# Antibody Recognition of Elongation Factor 1-beta: A Case Study in Substitutions

Target, elongation factor 1-beta from Thermoprotei: MSSGSSYGQVVVVMKIYPKGVEVDLKDIVNEFKERIDQKYRILKWEEEYIAFGYKALRLYVLAPEELEGGTEELENIAKSIEAVDNVDIELVSRVMF

Starting antibody Fv, heavy then light chain, each numbered sequentially: VH: EVQLVESGGGLVQPGGSLRLSCAASGLTFDDYVMSWVRQAPGKGLEWVSVFYNDGSTYNADSVKGRFTISRDNSKNTLYLQMNSLRAEDTAVYYCARRNIRTFEMVWGQGTTVTVSS VL: DIQMTQSPSSLSASVGDRVTITCRASQSILTIINWYQQKPGKAPKLLIYADDNLHSGVPSRFSGSGSGTDFTLTISSLQPEDFAIYYCQEYNLTSPRLTFGPGTKVDIK

Predicted structure:
Amino acid sequence: MSSGSSYGQVVVVMKIYPKGVEVDLKDIVNEFKERIDQKYRILKWEEEYIAFGYKALRLYVLAPEELEGGTEELENIAKSIEAVDNVDIELVSRVMF
Amino acid sequence: EVQLVESGGGLVQPGGSLRLSCAASGLTFDDYVMSWVRQAPGKGLEWVSVFYNDGSTYNADSVKGRFTISRDNSKNTLYLQMNSLRAEDTAVYYCARRNIRTFEMVWGQGTTVTVSS
Amino acid sequence: DIQMTQSPSSLSASVGDRVTITCRASQSILTIINWYQQKPGKAPKLLIYADDNLHSGVPSRFSGSGSGTDFTLTISSLQPEDFAIYYCQEYNLTSPRLTFGPGTKVDIK
Repeated sequence: MSSGSSYGQVVVVMKIYPKGVEVDLKDIVNEFKERIDQKYRILKWEEEYIAFGYKALRLYVLAPEELEGGTEELENIAKSIEAVDNVDIELVSRVMF
Repeated sequence: EVQLVESGGGLVQPGGSLRLSCAASGLTFDDYVMSWVRQAPGKGLEWVSVFYNDGSTYNADSVKGRFTISRDNSKNTLYLQMNSLRAEDTAVYYCARRNIRTFEMVWGQGTTVTVSS
Repeated sequence: DIQMTQSPSSLSASVGDRVTITCRASQSILTIINWYQQKPGKAPKLLIYADDNLHSGVPSRFSGSGSGTDFTLTISSLQPEDFAIYYCQEYNLTSPRLTFGPGTKVDIK
């Protein structure tokens, strides 16, 4: 399939806070992956220890540059996941490699 | 099928200038990030300059103010204008092209720049 | 200025051996590690991008992993064609900067 309309890309770094310590962060990653449109791609993810067994998810999402609404679609998808309490955008950075 | 061909390398004295060319076949630059990467003799790789598909550019600190990356869409050619050359700029210069969607990456075979008195 | 490191600087191994190369990134978060292979007299080629994604056409014996500042390229069963220098490359997302590690030379036998 031709993609003559593709433009530059950015990495959107999302911090996703689960509702509790019992939440398996891999489950959030999998649900997010199922819900995102094919213009997005998860590059990597990692856990961030906060305190007392509670961990946040840092998700690195490849996205088209100059997307209408900025990062709102990604934020709304993450917030729609049952196990997610809160979502922050930590950084938006251009892909240089 | 797709090839990158660098040219314009040579011997130049310190303080001199040189323009490298990278002729790209095939698709438009809109789908690709183009780069110059250099390798000094017996040394590792160094990312020198980047031309994004939207026309914005990046230069490494080591060459900022001296090197300018540019392109000519009508000739499908990427350039690296190198001014105020120094001995430490001696290297093989590679042109590289990365597809923005697939991350497919293609490299040229390099052109040699030697800066020496 | 914290420099990337790679270890070992060189190694020799037999065909079939498991080979592990490590790279220390300059920072533990907001960074991306890529791995490249360069054979003598040839241009580099991308093996792994974004820590553990196998680039198209790269044999499955290559894999990447890592956490924090420590990242690893593994060759599960070394082949004769894997004689090369391997470079890690860090992309720092916050002060956009591309930095190659010093390289690891892998000799067969």

The structures and binding effects described here are all computed, not measured, and would need experiments to confirm them.

## 1. Heavy-chain I100F/R101P

Now, when it comes to heavy-chain I100F/R101P, binding to the target is predicted to get worse, so the starting design remains the parent. Both residues sit in CDR-H3. In the parent, Ile100 rests against target Ser6 and Tyr7, and Arg101 against Ser6. Phe100 instead reaches Gln9, Leu62, Val95 and Phe97, while Pro101 meets Arg41. The antibody shifts its pose, and heavy-chain Tyr52 loses its contacts with Arg94 and Val95. That loss may outweigh the new aromatic contacts.

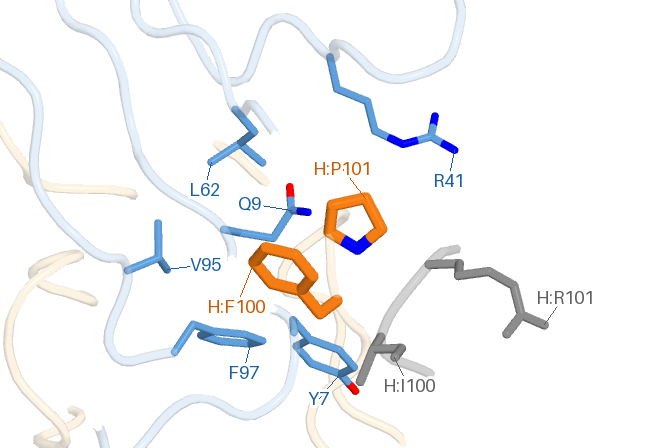
Heavy-chain I100F/R101P, the old binder laid onto the new pose, with target Tyr7, Gln9, Arg41, Leu62, Val95 and Phe97; old side chains are gray, new ones orange and target residues blue. The close-ups each come from a single predicted structure, whose polar contacts are dashed; the discussion ignores those that don't recur across predictions.

## 2. Heavy-chain Y52P/R98Q with light-chain Y49A/P96Y

The heavy-chain Y52P/R98Q, light-chain Y49A/P96Y mutant is predicted to bind the target less avidly than the parent, which is kept. In CDR-H2, Tyr52 lies against target Arg94, Val95 and Met96, and its side chain hydrogen-bonds the backbone of Val95. Pro52 keeps only Met96. In CDR-H3, Gln98 preserves the contacts Arg98 makes with Phe97. Light-chain Tyr96 adds Arg94 to the Met96 contact of Pro96, and framework residue 49 has only slight contact either way. A likely cost is the tyrosine's hydrogen bond, which proline's side chain cannot make, though four substitutions are tested together.

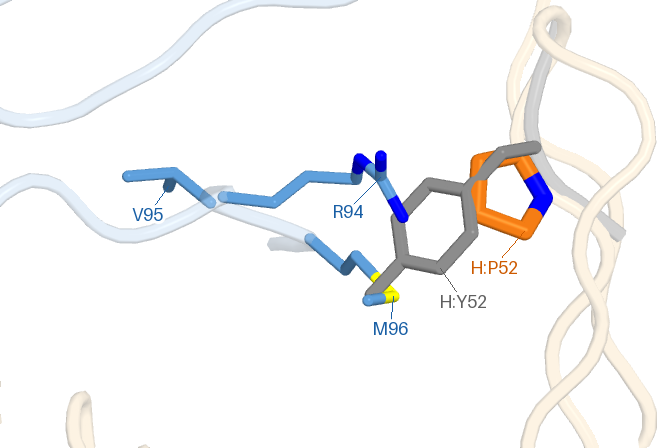
Heavy-chain Y52P beside target Arg94, Val95 and Met96.

## 3. Heavy-chain I100R with light-chain L98T

As a result of heavy-chain I100R and light-chain L98T, predicted affinity increases, and this mutant becomes the new parent. In CDR-H3, Ile100 touches target Ser6 and Tyr7. Arg100 hydrogen-bonds the backbone of Tyr7 through its side chain, while its own backbone bonds to Gln9, which it also contacts. In CDR-L3, Thr98 gives up Met96 but keeps Phe97. Heavy-chain Met105 now meets Phe97 as well. The polar arginine probably suits this polar stretch of the target better than isoleucine does, but the pair is not separated.

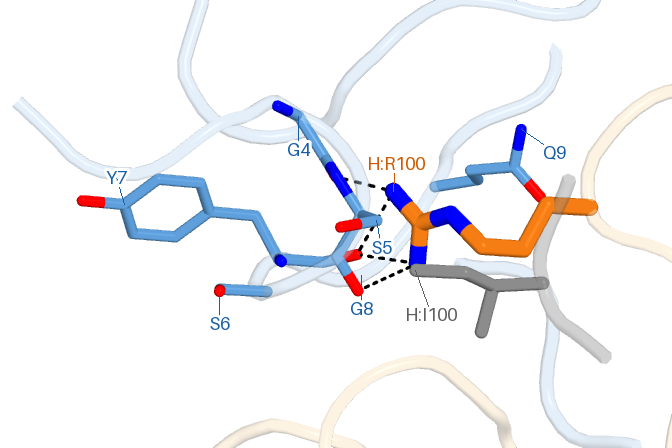
Heavy-chain I100R beside target Gly4, Ser5, Ser6, Tyr7, Gly8 and Gln9.

## 4. Heavy-chain N53M with light-chain D51R/P96V/T98S

The change is heavy-chain N53M with light-chain D51R/P96V/T98S, and the predicted verdict is strongly destabilizing for binding; the parent stands. In that parent, heavy-chain Asn53 in CDR-H2 contacts target Tyr7 and hydrogen-bonds its backbone. Light-chain Asp51 in CDR-L2 forms a salt bridge with Lys44, while Pro96 and Thr98 in CDR-L3 meet Met96 and Phe97. The model cannot place this mutant reliably, so its new contacts are unknown. One plausible factor is charge: Arg51 would set positive against positive at Lys44.

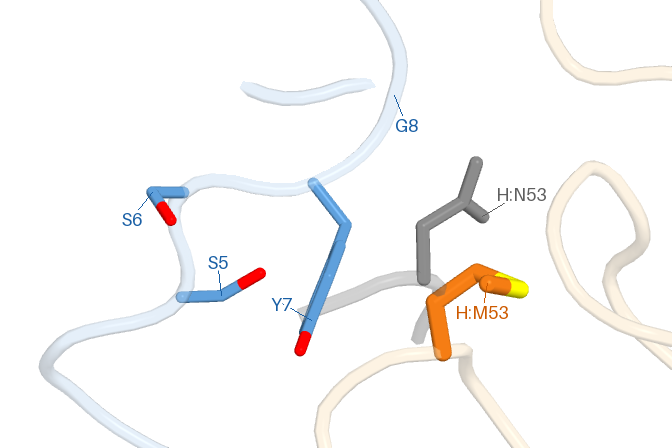
Heavy-chain N53M beside target Ser5, Ser6, Tyr7 and Gly8.

## 5. Heavy-chain V33A/R100K with light-chain D51I/Y91V

Now, when it comes to heavy-chain V33A/R100K with light-chain D51I/Y91V, binding to the target is predicted to get much worse, and the parent is unchanged. Heavy-chain Val33, in CDR-H1, has no lasting target contact before or after. Lys100 merely grazes Tyr7, Gly8 and Gln9, losing the hydrogen bonds of Arg100. Light-chain Ile51 still lies against Lys44 but has no charge for a salt bridge. Val91 in CDR-L3 loses the hydrogen bonds Tyr91 makes to the backbones of Arg94 and Met96. Several polar links vanish together, which probably explains the size of the drop without singling out one.

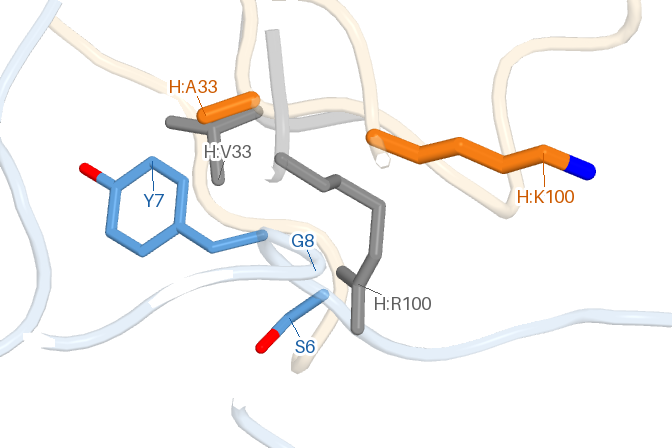
Heavy-chain V33A/R100K, the old binder laid onto the new pose, with target Ser6, Tyr7 and Gly8.

## 6. Heavy-chain R101H with light-chain D51I

The heavy-chain R101H, light-chain D51I mutant is predicted to bind the target far less avidly than the parent, which is retained. In the parent, heavy-chain residue 101 in CDR-H3 bonds to target Arg41 through its backbone, and light-chain Asp51 forms its salt bridge with Lys44. No trustworthy placement emerges for the mutant, so the fate of either contact cannot be read. Isoleucine carries no charge to pair with Lys44, a probable part of the loss; the share due to histidine is unresolved.

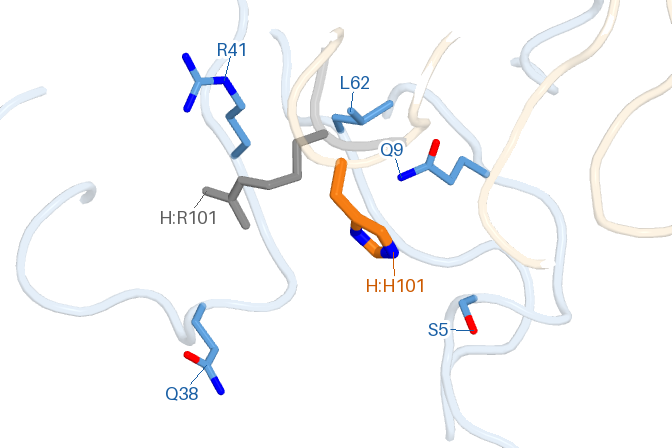
Heavy-chain R101H, laid onto the earlier design's pose, with target Ser5, Gln9, Gln38, Arg41 and Leu62.

## 7. Heavy-chain V50I/N53G/R101H with light-chain T94D

As a result of heavy-chain V50I/N53G/R101H and light-chain T94D, predicted affinity increases, and this mutant becomes the new parent. In CDR-H2, Ile50 keeps the contact Val50 makes with target Met96, while Gly53 gives up Asn53's contact and hydrogen bond with Tyr7. In CDR-H3, His101 retains the backbone bond to Arg41. Light-chain residue 94, in CDR-L3, stays at the fringe of Leu91. The listed contacts do not explain the gain, since they show losses and no additions. The result does show that His101 is tolerated in this company.

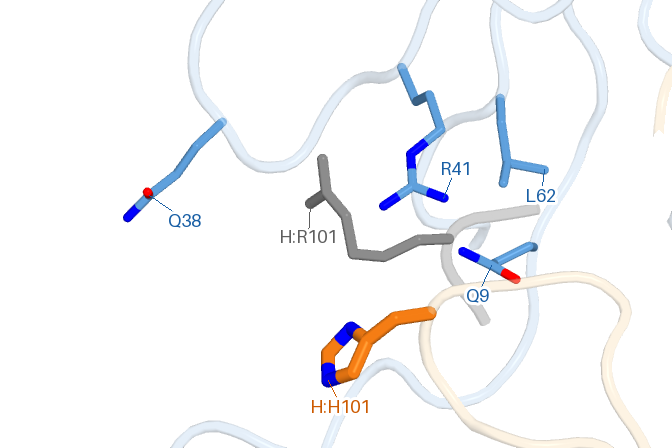
Heavy-chain R101H beside target Gln9, Gln38, Arg41 and Leu62.

## 8. Heavy-chain R98W with light-chain Y91V

The change is heavy-chain R98W with light-chain Y91V, and the predicted verdict is destabilizing for binding; the parent holds its place. In CDR-H3, Arg98 hydrogen-bonds target Gln9 and the backbone of Phe97, and lies against Val95 and Phe97. Trp98 keeps Gln9 and the Phe97 contact but loses the rest. In CDR-L3, Tyr91 hydrogen-bonds Ser93 and the backbone of Arg94 while covering Val95, Met96 and Phe97; Val91 just brushes Met96. Valine has neither the ring nor the hydroxyl of tyrosine, a likely source of loss alongside the change at position 98.

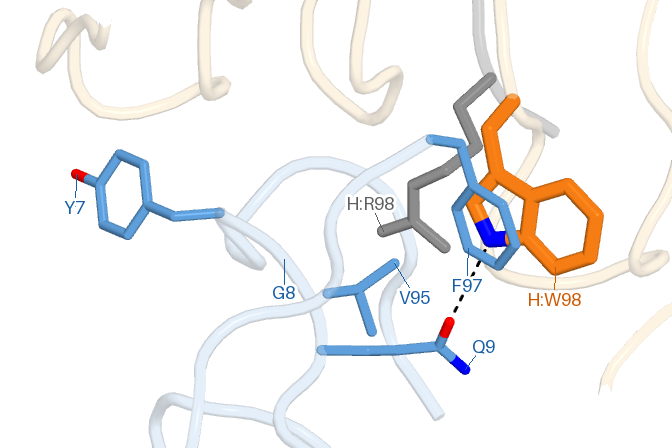
Heavy-chain R98W beside target Tyr7, Gly8, Gln9, Val95 and Phe97.

## 9. Heavy-chain S56L with light-chain I29L/N53D/Y91S

Now, when it comes to heavy-chain S56L with light-chain I29L/N53D/Y91S, binding to the target is predicted to get worse, and the parent remains. In CDR-H2, Leu56 lies against target Arg94 but loses Ser56's hydrogen bond to it. Light-chain Leu29 in CDR-L1 makes only marginal contact with Glu46 and Arg58, where Ile29 sits firmly on Arg58. In CDR-L2, Asp53 loses Asn53's hydrogen bond to the Leu43 backbone. Ser91 keeps Met96 and bonds to its backbone, but leaves Val95 and Phe97. Serine is too small to replace the aromatic surface, one probable contribution among several.

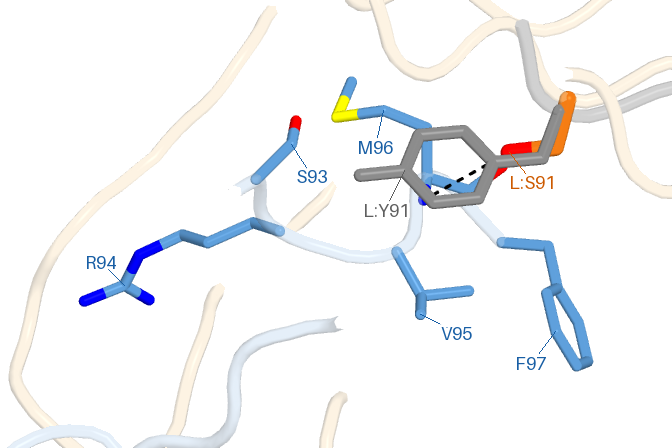
Light-chain Y91S beside target Ser93, Arg94, Val95, Met96 and Phe97.

## 10. Heavy-chain R100K/F103W with light-chain T31F/Y91D

The heavy-chain R100K/F103W, light-chain T31F/Y91D mutant is predicted to bind the target less avidly than the parent, which is kept. In CDR-H3, Lys100 contacts Gln9 but loses Arg100's links to Tyr7 and its backbone bond to Gln9. Trp103 stays on Leu43 and Val95 but leaves Phe97. Light-chain Phe31 preserves the backbone bond to Lys44 in CDR-L1. Asp91 still meets Val95, Met96 and Phe97, trading its hydrogen bonds to Ser93 and Arg94 for ones to the backbones of Met96 and Phe97. The lost Tyr7 links are a plausible cause, but not an isolated one.

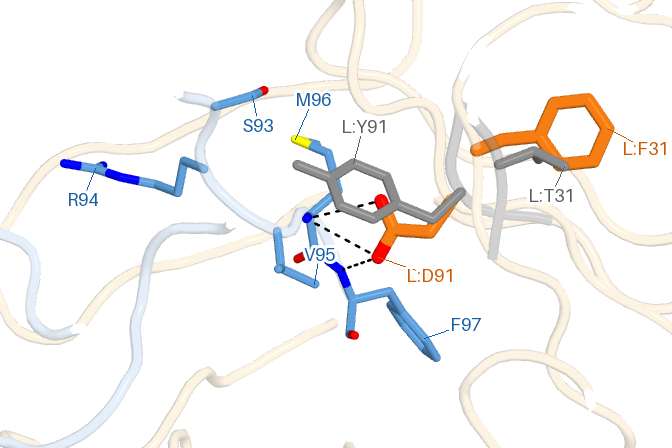
Light-chain T31F/Y91D beside target Ser93, Arg94, Val95, Met96 and Phe97.

## 11. Light-chain D51I/R97E

As a result of light-chain D51I/R97E, predicted affinity decreases sharply, and the parent is unchanged. Asp51, in CDR-L2, contacts target Lys44 and forms a salt bridge with it; Arg97, in CDR-L3, only skims Met96. The mutant has no dependable modelled pose, so its contacts cannot be compared. Removing the negative charge opposite Lys44 is the likelier cause, given how little Arg97 touches, but the reversal of charge at position 97 is not excluded.

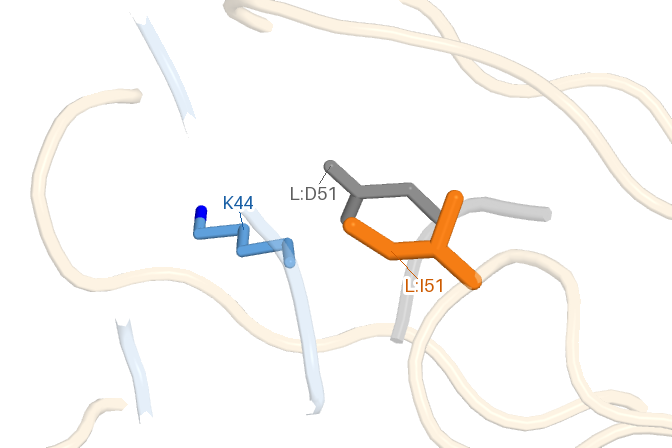
Light-chain D51I beside target Lys44.

## 12. Heavy-chain I50Y with light-chain Y91K

The change is heavy-chain I50Y with light-chain Y91K, and the predicted verdict is destabilizing for binding; the parent stays. In CDR-H2, Tyr50 keeps the contact Ile50 makes with target Met96. In CDR-L3, Lys91 retains only Met96, dropping Tyr91's hydrogen bonds to Ser93 and the Arg94 backbone and its contacts with Val95 and Phe97. Heavy-chain Arg98 also loses its hydrogen bond to the Phe97 backbone. Lysine lacks an aromatic ring to cover this surface, which may account for part of the loss.

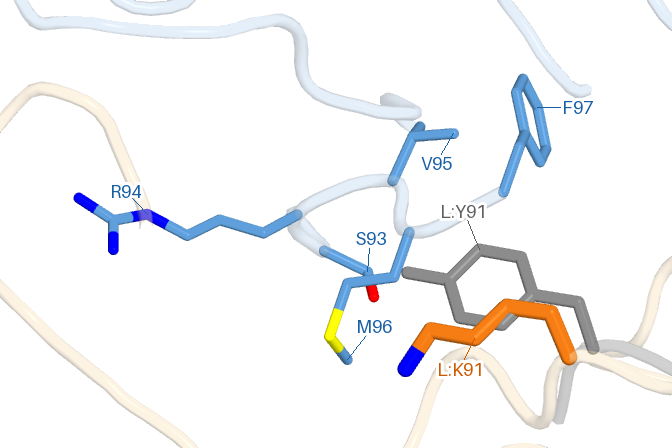
Light-chain Y91K beside target Ser93, Arg94, Val95, Met96 and Phe97.

## 13. Heavy-chain I50V/F103L with light-chain D51A/Y91V

Now, when it comes to heavy-chain I50V/F103L with light-chain D51A/Y91V, binding to the target is predicted to get much worse, and the parent is retained. Val50 still meets target Met96. In CDR-H3, Leu103 touches Leu62 in place of the Leu43, Val95 and Phe97 contacts of Phe103. Light-chain Ala51 loses Lys44 altogether, and Val91 has only a faint contact with Phe97. The mutant gives up both a charge pair and aromatic surface, a reasonable explanation for a large loss, though their shares are unknown.

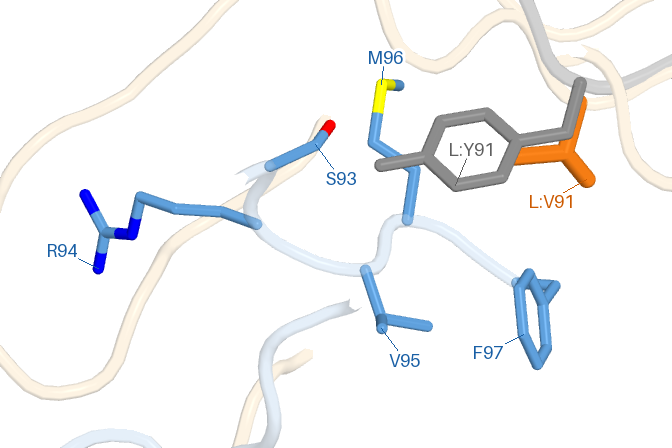
Light-chain Y91V beside target Ser93, Arg94, Val95, Met96 and Phe97.

## 14. Heavy-chain I50Y/R98S with light-chain A50F/L93H

The heavy-chain I50Y/R98S, light-chain A50F/L93H mutant is predicted to bind the target far less avidly than the parent, which stands. Heavy-chain Tyr50 adds a hydrogen bond to the Met96 backbone, but Ser98 keeps only the Phe97 contact of Arg98. Light-chain Phe50, in CDR-L2, extends from Leu43 to Leu62, Val95 and Phe97. In CDR-L3, His93 touches Leu91 after losing Val11, Tyr60 and Ser93. The pose shifts, so the bulk of Phe50 may disturb the fit even as it gathers contacts.

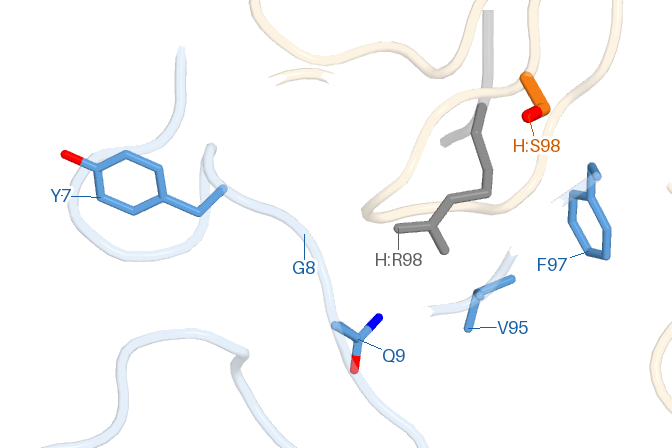
Heavy-chain R98S beside target Tyr7, Gly8, Gln9, Val95 and Phe97.

## 15. Heavy-chain D30K/R98L

As a result of heavy-chain D30K/R98L, predicted affinity decreases sharply, and the parent is kept. Asp30, in CDR-H1, has no stable target contact, and Lys30 only brushes Tyr7. In CDR-H3, Leu98 holds on to Phe97 but loses Arg98's contact with Val95 and its hydrogen bonds to Gln9 and the Phe97 backbone. Neighboring Phe103 also leaves Leu43 and Val95 for Arg41. Leucine's side chain cannot hydrogen-bond, so position 98 is the likelier source of the loss.

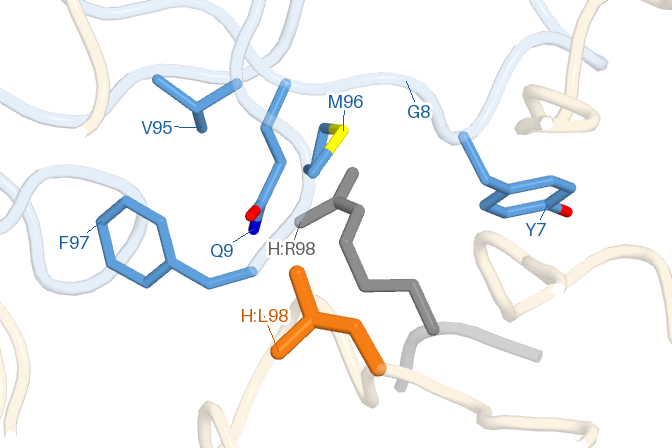
Heavy-chain R98L beside target Tyr7, Gly8, Gln9, Val95, Met96 and Phe97.

## 16. Heavy-chain S56Y with light-chain I29L

The change is heavy-chain S56Y with light-chain I29L, and the predicted verdict is strongly destabilizing for binding; the parent remains. In CDR-H2, Tyr56 keeps Ser56's hydrogen bond to target Arg94 and adds contact with it. In CDR-L1, Leu29 has only slight contact with Glu46 and Arg58, weaker than Ile29's hold on Arg58. Heavy-chain Phe103 also leaves Val95. These modest changes do not readily explain so large a drop.

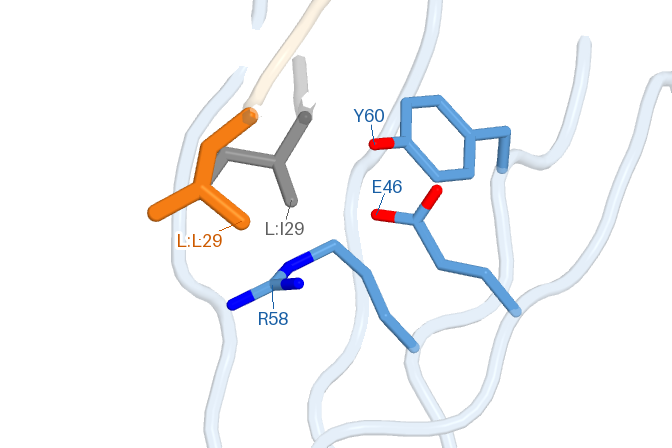
Light-chain I29L beside target Glu46, Arg58 and Tyr60.

## 17. Heavy-chain R100Y with light-chain Y49P/D51E/D94A

Now, when it comes to heavy-chain R100Y with light-chain Y49P/D51E/D94A, binding to the target is predicted to get worse, and the parent is unchanged. Tyr100 keeps the backbone bond to Gln9 but exchanges Tyr7 for Ser6. Light-chain Pro49, in the framework, loses Tyr49's hydrogen bond to Arg41 and contact with Leu43. Glu51 only grazes Lys44 and Leu43, and Ala94 remains marginal at Leu91. Glutamate keeps the negative charge but is longer than aspartate, which may disfavor the original salt bridge.

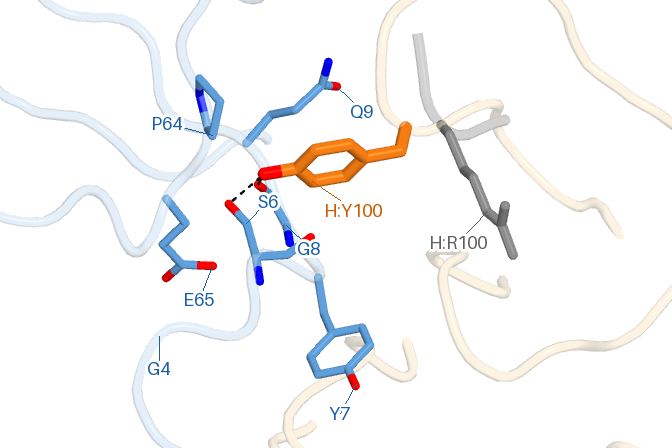
Heavy-chain R100Y beside target Gly4, Ser6, Tyr7, Gly8, Gln9, Pro64 and Glu65.

## 18. Light-chain L93F/D94E

The light-chain L93F/D94E mutant is predicted to bind the target less avidly than the parent, which is retained. Both positions lie in CDR-L3. Phe93 keeps Leu93's contacts with target Val11, Tyr60 and Ser93, and the backbone bond to Ser93. Glu94 stays at the edge of Leu91, as Asp94 does. The only recorded loss is Asp51's close contact with Lys44, so the contacts offer little explanation.

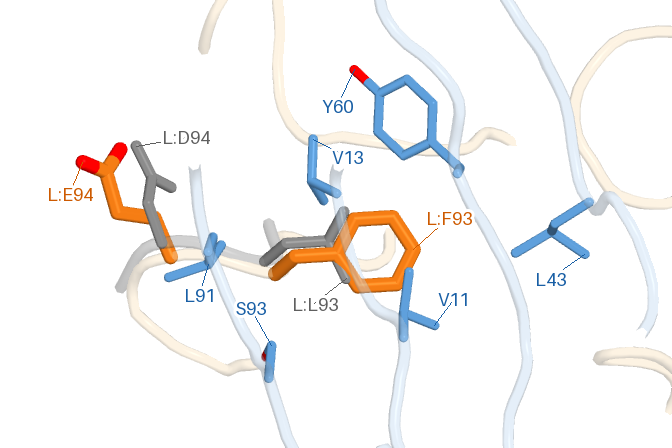
Light-chain L93F/D94E beside target Val11, Val13, Leu43, Tyr60, Leu91 and Ser93.

## The best design and what this target wants

The best design overall is the mutant from section 7. It carries heavy-chain V50I/N53G/I100R/R101H and light-chain T94D/L98T, and is predicted to bind far better than the starting design, through an interface modelled with moderate confidence.

Final antibody Fv, heavy then light chain: VH: EVQLVESGGGLVQPGGSLRLSCAASGLTFDDYVMSWVRQAPGKGLEWVSIFYGDGSTYNADSVKGRFTISRDNSKNTLYLQMNSLRAEDTAVYYCARRNRHTFEMVWGQGTTVTVSS VL: DIQMTQSPSSLSASVGDRVTITCRASQSILTIINWYQQKPGKAPKLLIYADDNLHSGVPSRFSGSGSGTDFTLTISSLQPEDFAIYYCQEYNLDSPRTTFGPGTKVDIK

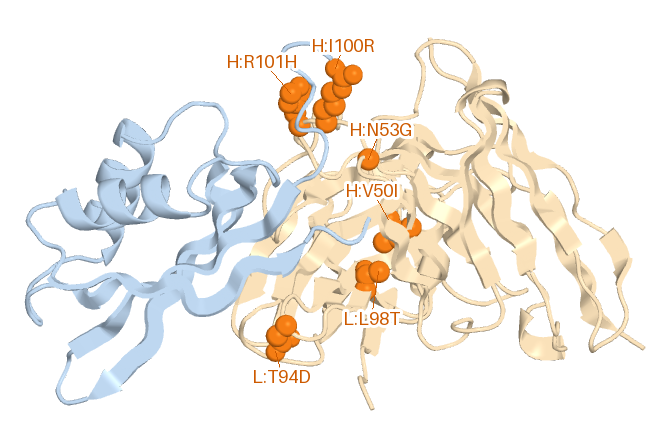
The whole final complex, with the target pale blue, the binder pale orange and the side chains that differ from the start shown as orange spheres.

The predictions favor a binder that combines charge pairing, hydrogen bonding and aromatic cover. At light-chain position 51, they favor aspartate facing target Lys44: every mutant that replaces it scores lower, including the one with glutamate. Light-chain position 91 favors tyrosine, which covers Val95, Met96 and Phe97 while bonding to Ser93 and Arg94; valine, serine, aspartate and lysine all appear in weaker mutants.

In CDR-H3, arginine is favored at position 98, near Gln9 and Phe97, and at position 100, near Tyr7 and Gln9. Phenylalanine at 103 suits the Leu43, Val95 and Phe97 surface better than tryptophan or leucine in the combinations tried. In CDR-H2, tyrosine at 52 and small, polar serine at 56 are the safer choices near Arg94, while position 53 tolerates glycine.

The predictions advise against removing the charge opposite Lys44, stripping the aromatic ring from light-chain 91, or adding bulk merely to gain contacts. Most of these substitutions are tested in company, so each lesson is a preference and not an isolated effect.